# Designing a nanobody against a Lactococcus lysozyme

The site on this Lactococcus lysozyme posed a problem of mixed chemistry. Acidic side chains lay among aromatic and aliphatic ones, spread over helices, strands and loops. A binder had to cover the oily groups without stranding the charged ones, which are costly to take out of water.

No experiment stands behind these structures or outcomes; all were computed.

Target sequence: MKVGTKGLNLIKEYEGCRLTAYDIGDGMITIGWGHAESKSSTSLVAGVTTWSQAKADAQLVSDLVSYENAVSGFFTRSFNQSQFDALVSFAYNLGGGVFDKYGWSRTASDSWICSQMILYV

Starting nanobody: DVQLVESGGGLVQPGGSLRLSCAASESYISRKTMAWYRQGPGEQRELVAVIKVFGKPRYADSVKGRFTISRDNAKNMVYLLMSNLRPEDTAVYYCNRIDGGPWGQGTQVTVSS

Predicted complex (target, then binder):
């Protein structure tokens, strides 16, 4: 399952977009809609590398694939589009291993999931 | 009608602490990734700390362990708690969204031995 347009737009709202690479000084170089690469392995150069808006948008879609897979691979139940988008956004912000890290059930109910996501917001 | 108001700056001795506050309208700050920046004399503005709506904050290594960014969404506030301040932390401090926008006046922090 893939993030829908509404979910993608919500993720964009939370992240904000920078088209010139920047360095917070935490070992990562960040560009686009929150795309980050380790200084030790990246070709991104803070203050120098620029992306078009189209590149930033495409990179976000590409970056989400691993989180989409994390949600689909963890849960054995089905979700509607809104639920799936919310779970991908959650994993995107907290890490793809979040469900294993906090011991979630692979069949967790809608209400339980909502109660847990509030705890981490 | 967007206004960012930074406050809490001042003159402190090395090792001192300050808590900076950032107020903005709900429409500007709600559900946005926010950041504190600083600009020293003759320097470019640099990122210091970043806070998402949720998730762990990110910090420049130069302030990690000494500064804490936090937010109060009910009050539309972002804070920077600065501890163990050093002369090199002297700067005007600004808050804003990570994706940019109008800048406030900033708040001056001076650490003087």
């Amino acid at each position: 399952m893939k993030v829908g347009t509404k979910g993608l737009n919500l993720i964009k709202e939370y992240e904000g977009c920078r088209l010139t690479a920047y360095d917070i000084g935490d070992g990562m170089i960040t560009i686009g809609w929150g795309h980050a690469e380790s200084k030790s392995s990246t070709s991104l150069v803070a203050g120098v590398t620029t992306w078009s808006q189209a590149k930033a948008d495409a990179q976000l879609v590409s970056d989400l694939v691993s989180y989409e897979n994390a949600v689909s691979g963890f849960f054995t139940r089905s979700f509607n589009q809104s639920q799936f988008d919310a779970l991908v956004s959650f994993a995107y912000n907290l890490g793809g291993g979040v469900f294993d890290k906090y011991g979630w059930s692979r069949t967790a109910s809608d209400s339980w999931i909502c109660s847990q996501m509030i705890l981490y917001v | 009608d967007v206004q960012l108001v930074e406050s809490g700056g001042g003159l402190v001795q090395p090792g001192g602490s300050l808590r900076l506050s950032c107020a903005a309208s709900e429409s500007y700050i709600s559900r946005k990734t926010m950041a504190w920046y600083r600009q020293g004399p003759g320097e470019q503005r640099e990122l210091v700390a970043v806070i998402k709506v949720f998730g762990k904050p990110r910090y420049a290594d130069s302030v990690k362990g000494r500064f804490t960014i936090s937010r109060d969404n009910a009050k539309n506030m972002v804070y920077l708690l600065m501890s163990n301040l050093r002369p090199e932390d002297t700067a005007v401090y600004y808050c804003n969204r990570i994706d940019g926008g109008p800048w406030g006046q900033g708040t001056q922090v001076t650490v003087s031995s």

Numbering runs sequentially along each chain and follows no antibody scheme. Every mutation was made in the binder's best version so far, called the current lead.

## Trial 1: K52G

K52G, in CDR2, caused a large decrease in predicted affinity. The lysine had formed a salt bridge with target E15, and with glycine the complex could not be modelled reliably. Losing both the charge and the bulk of the side chain probably left this spot unsupported. The starting design remained the current lead.

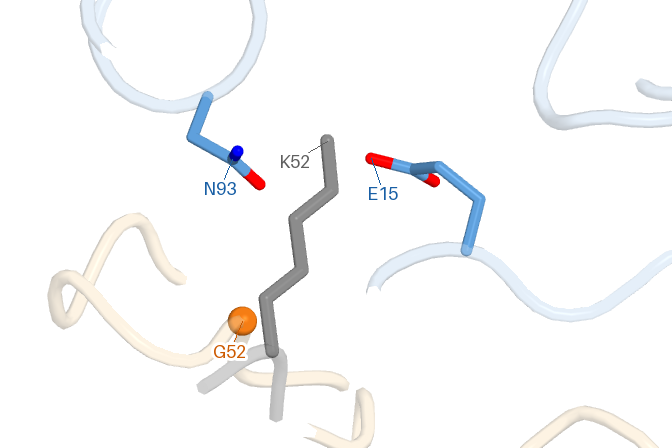
K52G near target E15 and N93, with the old side chain gray, the new one orange and target residues blue, as in all close-ups. Each close-up shows one of several predicted models, with close polar atoms joined by dashes; some don't hold up in repeat predictions, and the text doesn't count them.

## Trial 2: V50I

Predicted affinity increased with V50I in CDR2. Both side chains rested against target I24, and framework A60 now joined them, although binder F54 lost contact with target F90. The extra methylene plausibly fitted this hydrophobic loop residue more snugly. The variant became the current lead.

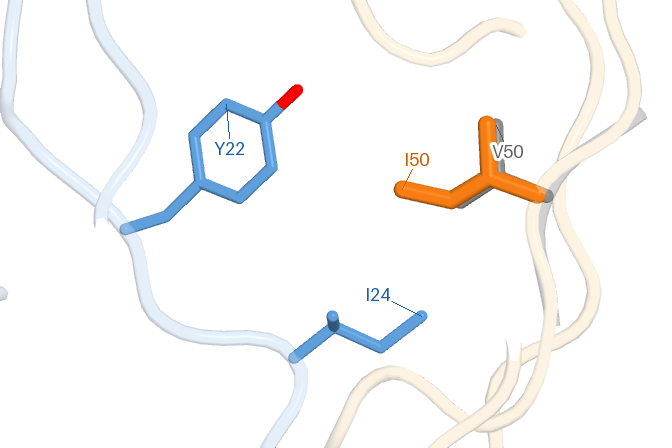
V50I beside target Y22 and I24.

## Trial 3: K56N and Y59R

Together, the CDR2 mutations K56N and Y59R increased predicted affinity. K56 had no lasting partner, whereas the shorter N56 hydrogen-bonded to the backbone of target N93. Position 59 only grazed target I24 and D26 either way.

Binder K52 traded its hydrogen bond to target N93 for packing against N93 and E15, F54 regained target F90, and R58 slipped off target I24. The asparagine's bond was a plausible source of the gain, but neither mutation was tested alone. Both were carried forward.

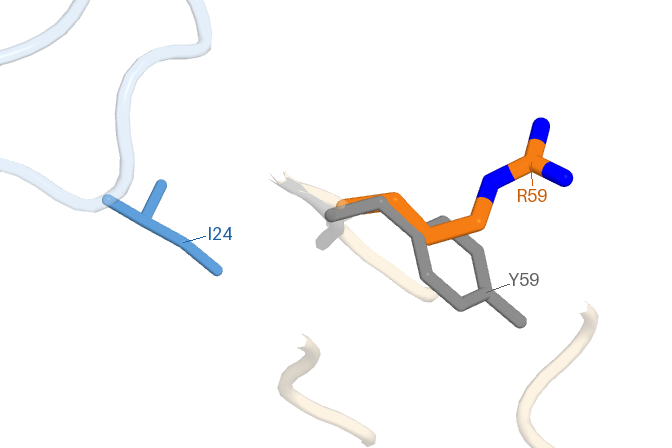
Y59R near target I24.

## Trial 4: S30R and I98S

Combining S30R in CDR1 with I98S in CDR3 decreased predicted affinity sharply and left no dependable binding pose. S30 had merely brushed target E13, while I98 had packed against target Y22 and made a backbone hydrogen bond with R18. Serine offers an aromatic ring little to pack against, though the bulky arginine could also have contributed. Both were discarded.

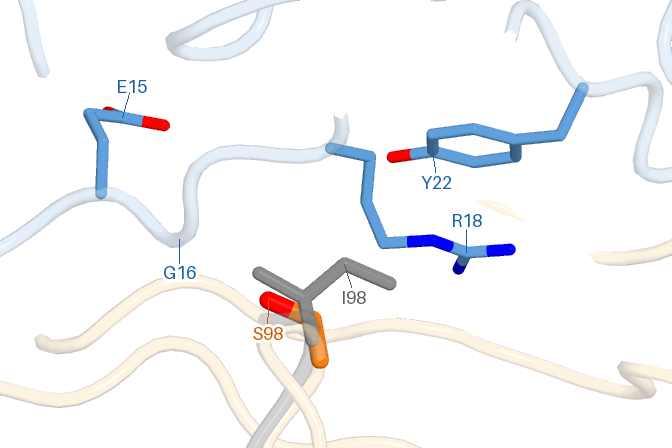
I98S among target E15, G16, R18 and Y22.

## Trial 5: R31K

R31K, in CDR1, brought a steep decrease in predicted affinity. Lysine kept the positive charge and still lay against target Y14, but distant contacts disappeared: binder F54 with target F90, A60 with target I24, and the backbone bond from I98 to target R18. The binder may have shifted as a whole, for reasons the local contacts did not reveal. The current lead kept R31.

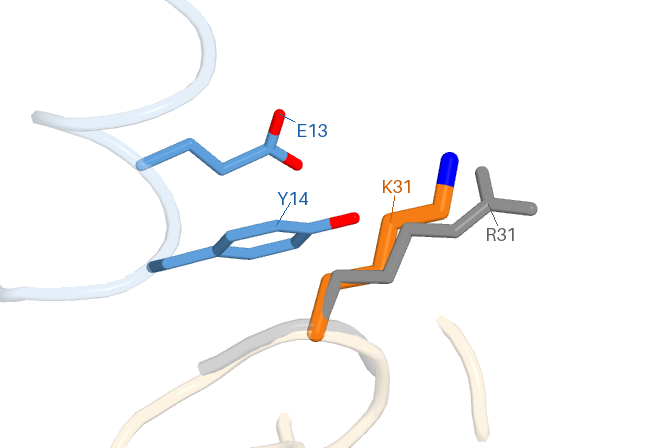
R31K beside target E13 and Y14.

## Trial 6: K32H and T33L

With K32H and T33L in CDR1, predicted affinity was essentially unchanged. Histidine still touched target E13 but lacked lysine's salt bridge. Leucine preserved the backbone pairing with target Y14, while giving up threonine's additional hydrogen bond there and its packing on E15.

Binder R31 and A60 also lost packing, and D99 gained a hydrogen bond to the backbone of target C17. The side-chain bonds at 32 and 33 thus seemed dispensable or compensated for. Neither mutation was kept.

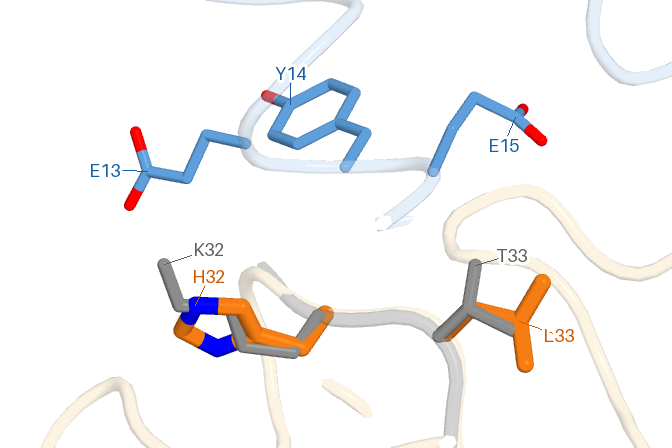
T33L and K32H beside target E13, Y14 and E15.

## Trial 7: K52Y

K52Y decreased predicted affinity. Lysine had packed against target E15 and N93 and paired with the charge on E15; the neutral tyrosine scarcely reached E15. Binder I98 also lost its backbone bond to target R18. In this setting the ring apparently could not replace those interactions, and K52 stayed.

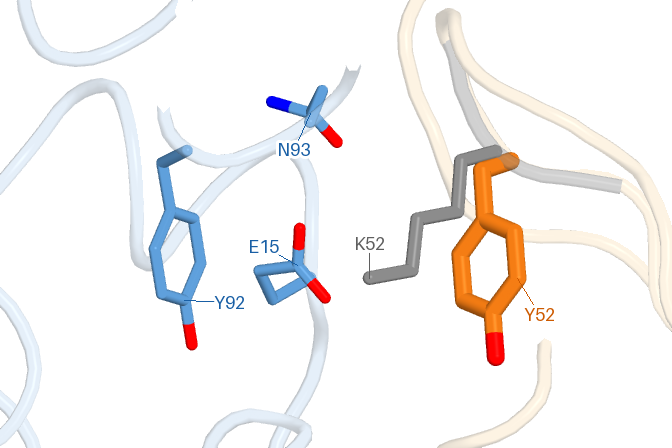
K52Y near target E15, Y92 and N93.

## Trial 8: K32F and F54W

K32F in CDR1 and F54W in CDR2 left predicted affinity about where it was. F54 had nestled among target Y14, F90, N93, L94, Y120 and V121. Tryptophan kept these neighbours, reached S89 and M117, and hydrogen-bonded to the M117 backbone.

Meanwhile F32 touched target E13 without a salt bridge, binder R31 left target Y14, and I50 picked up target Y22. The pocket evidently had room for a larger ring, but gains and losses may have cancelled. The current lead stood.

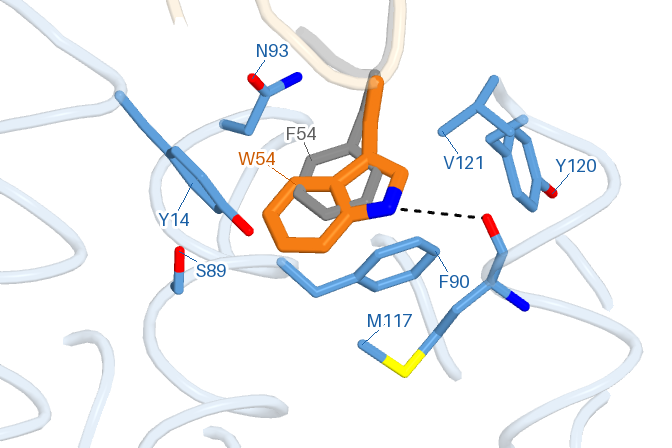
F54W among target Y14, S89, F90, N93, M117, Y120 and V121.

## Trial 9: R59H and I98H

Predicted affinity decreased when R59H and I98H were introduced together. Position 59 remained peripheral. H98 packed against target R18 and Y22 and hydrogen-bonded to Y22 and the E15 backbone, but the backbone bond with R18 was gone. The new bonds may not have repaid the cost of burying a polar ring, although R59H could share responsibility. The pair was dropped.

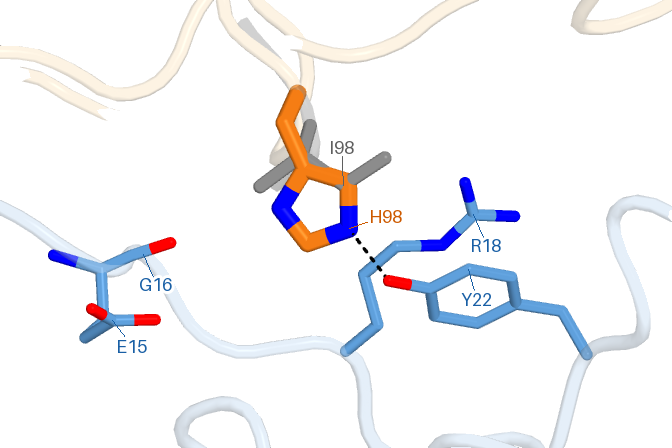
I98H among target E15, G16, R18 and Y22.

## Trial 10: G55R

G55R, in CDR2, led to a decrease in predicted affinity. Glycine had lightly touched target N93; arginine formed a backbone-to-backbone bond with target Y120, and binder P57 also moved against Y120. Binder N56 exchanged target N93 for Y102, and K52 lost its packing on target E15 and N93. A side chain here seemed to pull the loop into a less favorable arrangement, so glycine was retained.

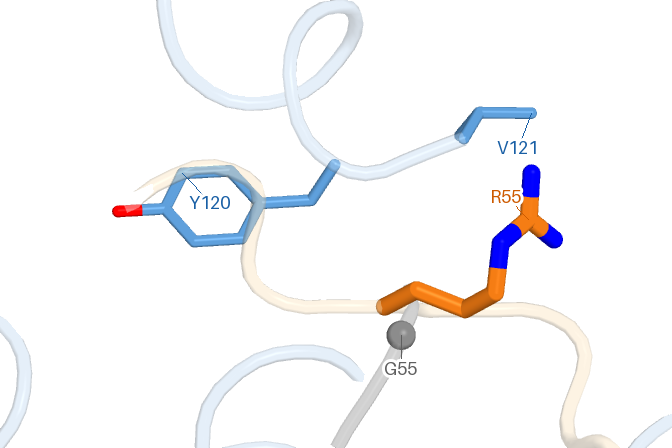
G55R near target Y120 and V121.

## Trial 11: R59Y and D99H

R59Y, paired with D99H in CDR3, decreased predicted affinity greatly. R59 had been at the fringe of the interface, while D99 had lain against target G16. The variant gave no trustworthy pose, so its contacts could not show which change was responsible. Neither was adopted.

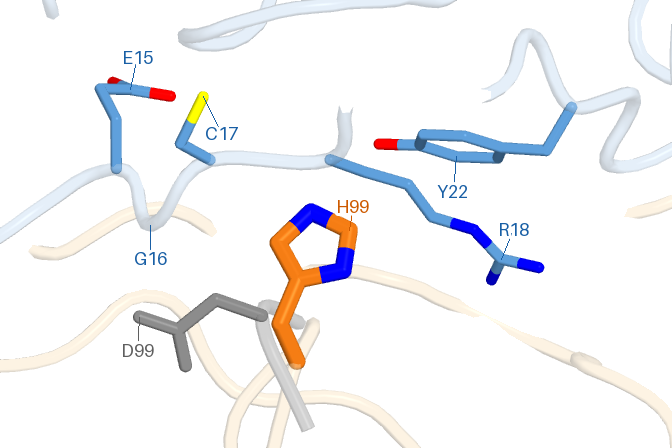
D99H near target E15, G16, C17, R18 and Y22.

## Trial 12: R59Y and D99A

R59Y with D99A made little difference to predicted affinity. Y59 skimmed target I24 and D26 as arginine had, and A99 kept the contact with target G16, though binder K32 lost packing on target E13.

Because this variant differed from the previous one only at 99, it implicated histidine in that decrease. The target loop apparently needed no negative charge opposite it but had little room for a ring. The current lead was unchanged.

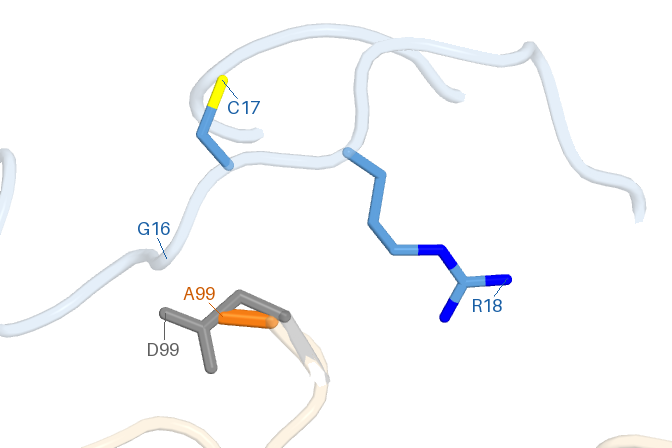
D99A beside target G16, C17 and R18.

## Trial 13: R31I, V53M, F54V and G55Q

A large decrease in predicted affinity followed R31I in CDR1 with V53M, F54V and G55Q in CDR2. No credible pose emerged. Binder R31, V53 and F54 had all packed against target Y14, so much of its cover changed at once. Valine probably underfilled the pocket, and glutamine may have disturbed the loop at 55, but the effects could not be separated. All were discarded.

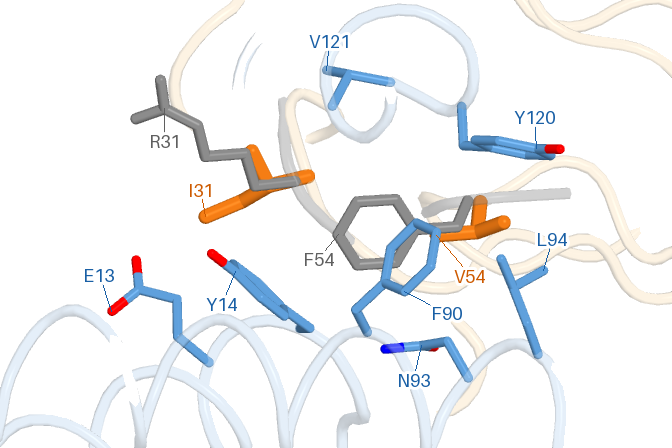
F54V and R31I with target E13, Y14, F90, N93, L94, Y120 and V121.

## Trial 14: I98Q

I98Q alone decreased predicted affinity severely, and the binder could no longer be placed with confidence. Isoleucine had supplied a branched, nonpolar surface against target Y22 and a backbone bond with R18. Glutamine has the same backbone, so the side chain's shape and hydrophobicity likely mattered, consistent with the serine and histidine variants. I98 stayed.

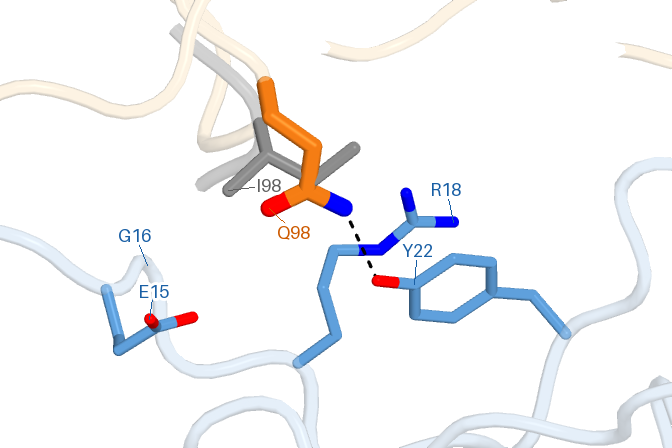
I98Q among target E15, G16, R18 and Y22.

## Trial 15: R31V

Under R31V, predicted affinity decreased steeply. Arginine had packed against target Y14, whereas valine hardly met Y14 or E13. Binder K32 and D61 gained contacts with target E13 and D26, respectively, but K52 lost packing on target E15, and F54 withdrew from target F90 and L94. As with lysine, the damage seemed to spread to the aromatic pocket. The mutation was not kept.

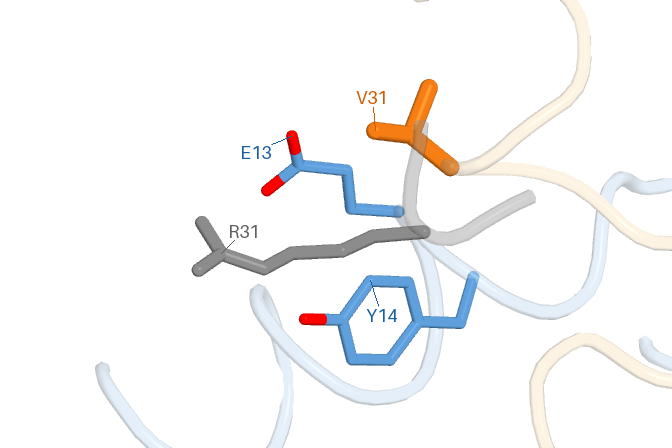
R31V beside target E13 and Y14.

## Trial 16: K32N, I50V, N56D and R59K

The set K32N, I50V, N56D and R59K produced a large decrease in predicted affinity. N32 lost the salt bridge with target E13, V50 still touched target I24 but undid an earlier gain, and neither D56 nor K59 held a steady contact. Aspartate cannot donate a side-chain hydrogen bond, which probably explained the lost link to the target N93 backbone. Binder R31 and K52 also lost packing. No single cause could be assigned, and the current lead stood.

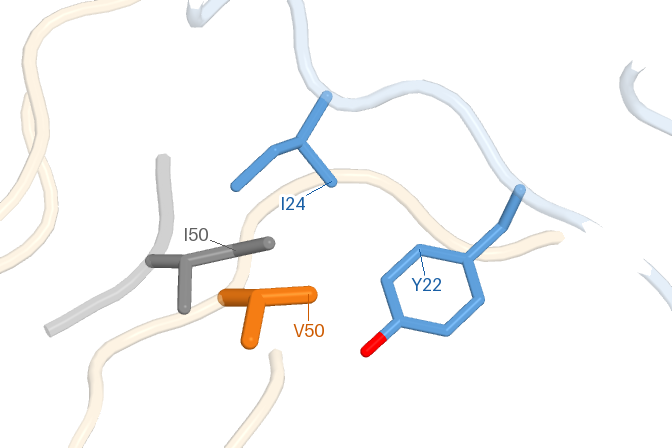
I50V beside target Y22 and I24.

## Trial 17: S30V, G55I, N56L and D99E

Predicted affinity decreased sharply with S30V, G55I, N56L and D99E. V30 remained marginal, and E99 only brushed target G16 and C17. I55 made the backbone bond with target Y120 seen with R55, while L56 packed against target L94 instead of bonding to N93.

Binder K52 lost packing on target E15, and framework D61 lost its backbone pairing with target G25. The echo of G55R suggested a displaced CDR2, though any of the mutations could have contributed. None was carried forward.

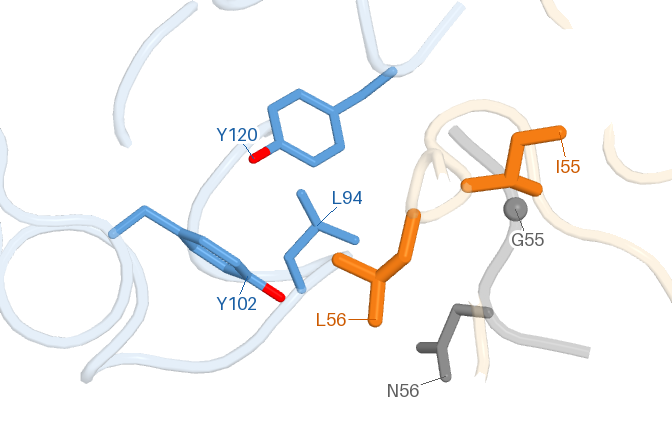
N56L and G55I near target L94, Y102 and Y120, with the old binder laid onto the new pose.

## Trial 18: R31F and V53F

R31F and V53F together decreased predicted affinity by a wide margin, leaving no reliable model of the complex. Both original residues had rested against target Y14. Adding rigid rings beside binder F54 may have overcrowded that tyrosine. The pair was dropped.

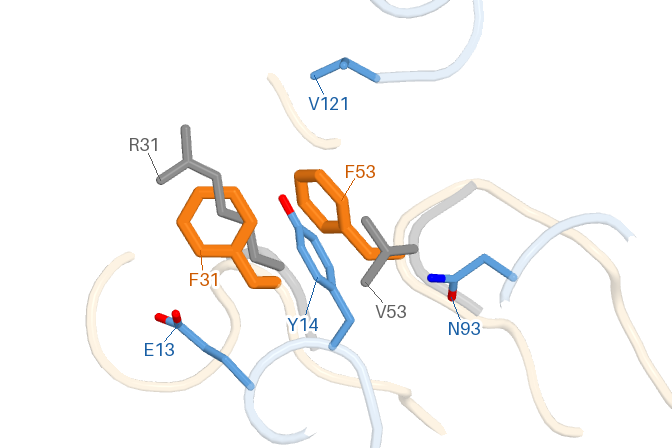
R31F and V53F with target E13, Y14, N93 and V121.

## Trial 19: R31G, K52Y, F54Y and P57A

R31G, K52Y, F54Y and P57A in combination increased predicted affinity. Y54 kept phenylalanine's packing partners and added packing and a hydrogen bond with target S89. Binder N56 settled against target N93 and L94. G31 and Y52 barely met the target, the E15 salt bridge was gone, and A57, like the proline, had no steady contact.

The hydroxyl's bond inside an aromatic pocket offered an attractive explanation, but F54Y was never isolated. K52Y had decreased predicted affinity on its own, as had other substitutions at 31, so these positions probably depended on their surroundings. All the mutations were kept.

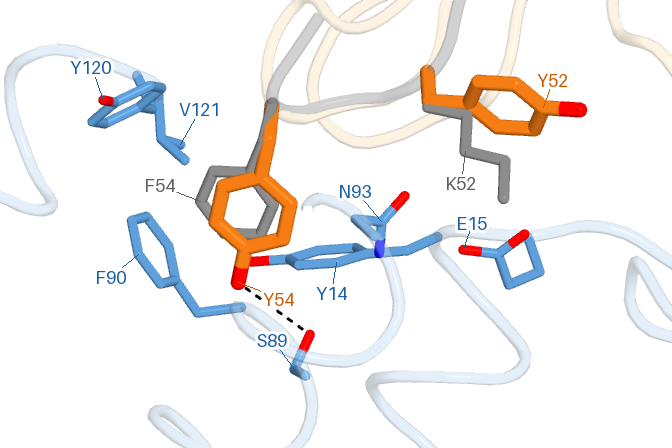
F54Y and K52Y among target Y14, E15, S89, F90, N93, Y120 and V121.

## The final design

The last variant was the best overall. It carried R31G, V50I, K52Y, F54Y, K56N, P57A and Y59R, with a confidently modelled interface and a large increase in predicted affinity over the start.

Final nanobody: DVQLVESGGGLVQPGGSLRLSCAASESYISGKTMAWYRQGPGEQRELVAIIYVYGNARRADSVKGRFTISRDNAKNMVYLLMSNLRPEDTAVYYCNRIDGGPWGQGTQVTVSS

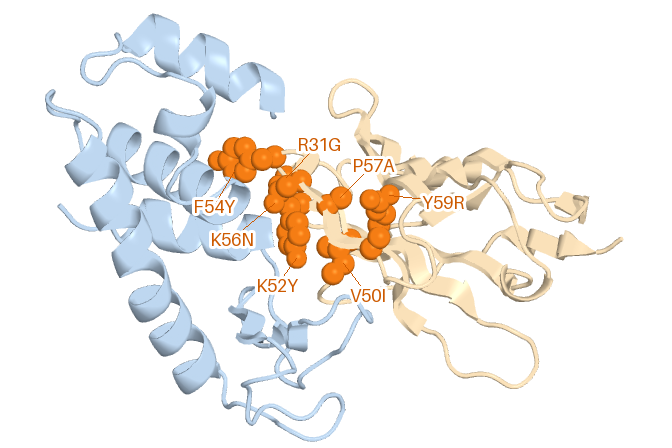
The whole final complex, with the target pale blue, the binder pale orange and side chains that differ from the start as orange spheres.

## What this target wants from a binder

The predictions favored an aromatic residue at binder position 54, in the pocket lined by target Y14, F90, N93, L94, Y120 and V121, with tyrosine also able to bond to S89. Around it, they favored a compact valine at 53, glycine at 55 and a hydrogen-bond donor such as asparagine at 56.

At target Y22 and I24, they favored branched hydrophobic side chains: isoleucine at binder 50 and 98, alongside L47. Binder T33 and D61 paired with the target backbone at Y14 and G25. Binder K32 and R58 met the charges of target E13 and D26, although K32 appeared replaceable and R58 was never varied.

The predictions argued against polar replacements at 98, histidine at 99, large side chains at 55 and, less certainly, a small one at 54. Every lone change at 31 or 52 lowered predicted affinity, and those positions were best altered only as part of a combination modelled as a whole.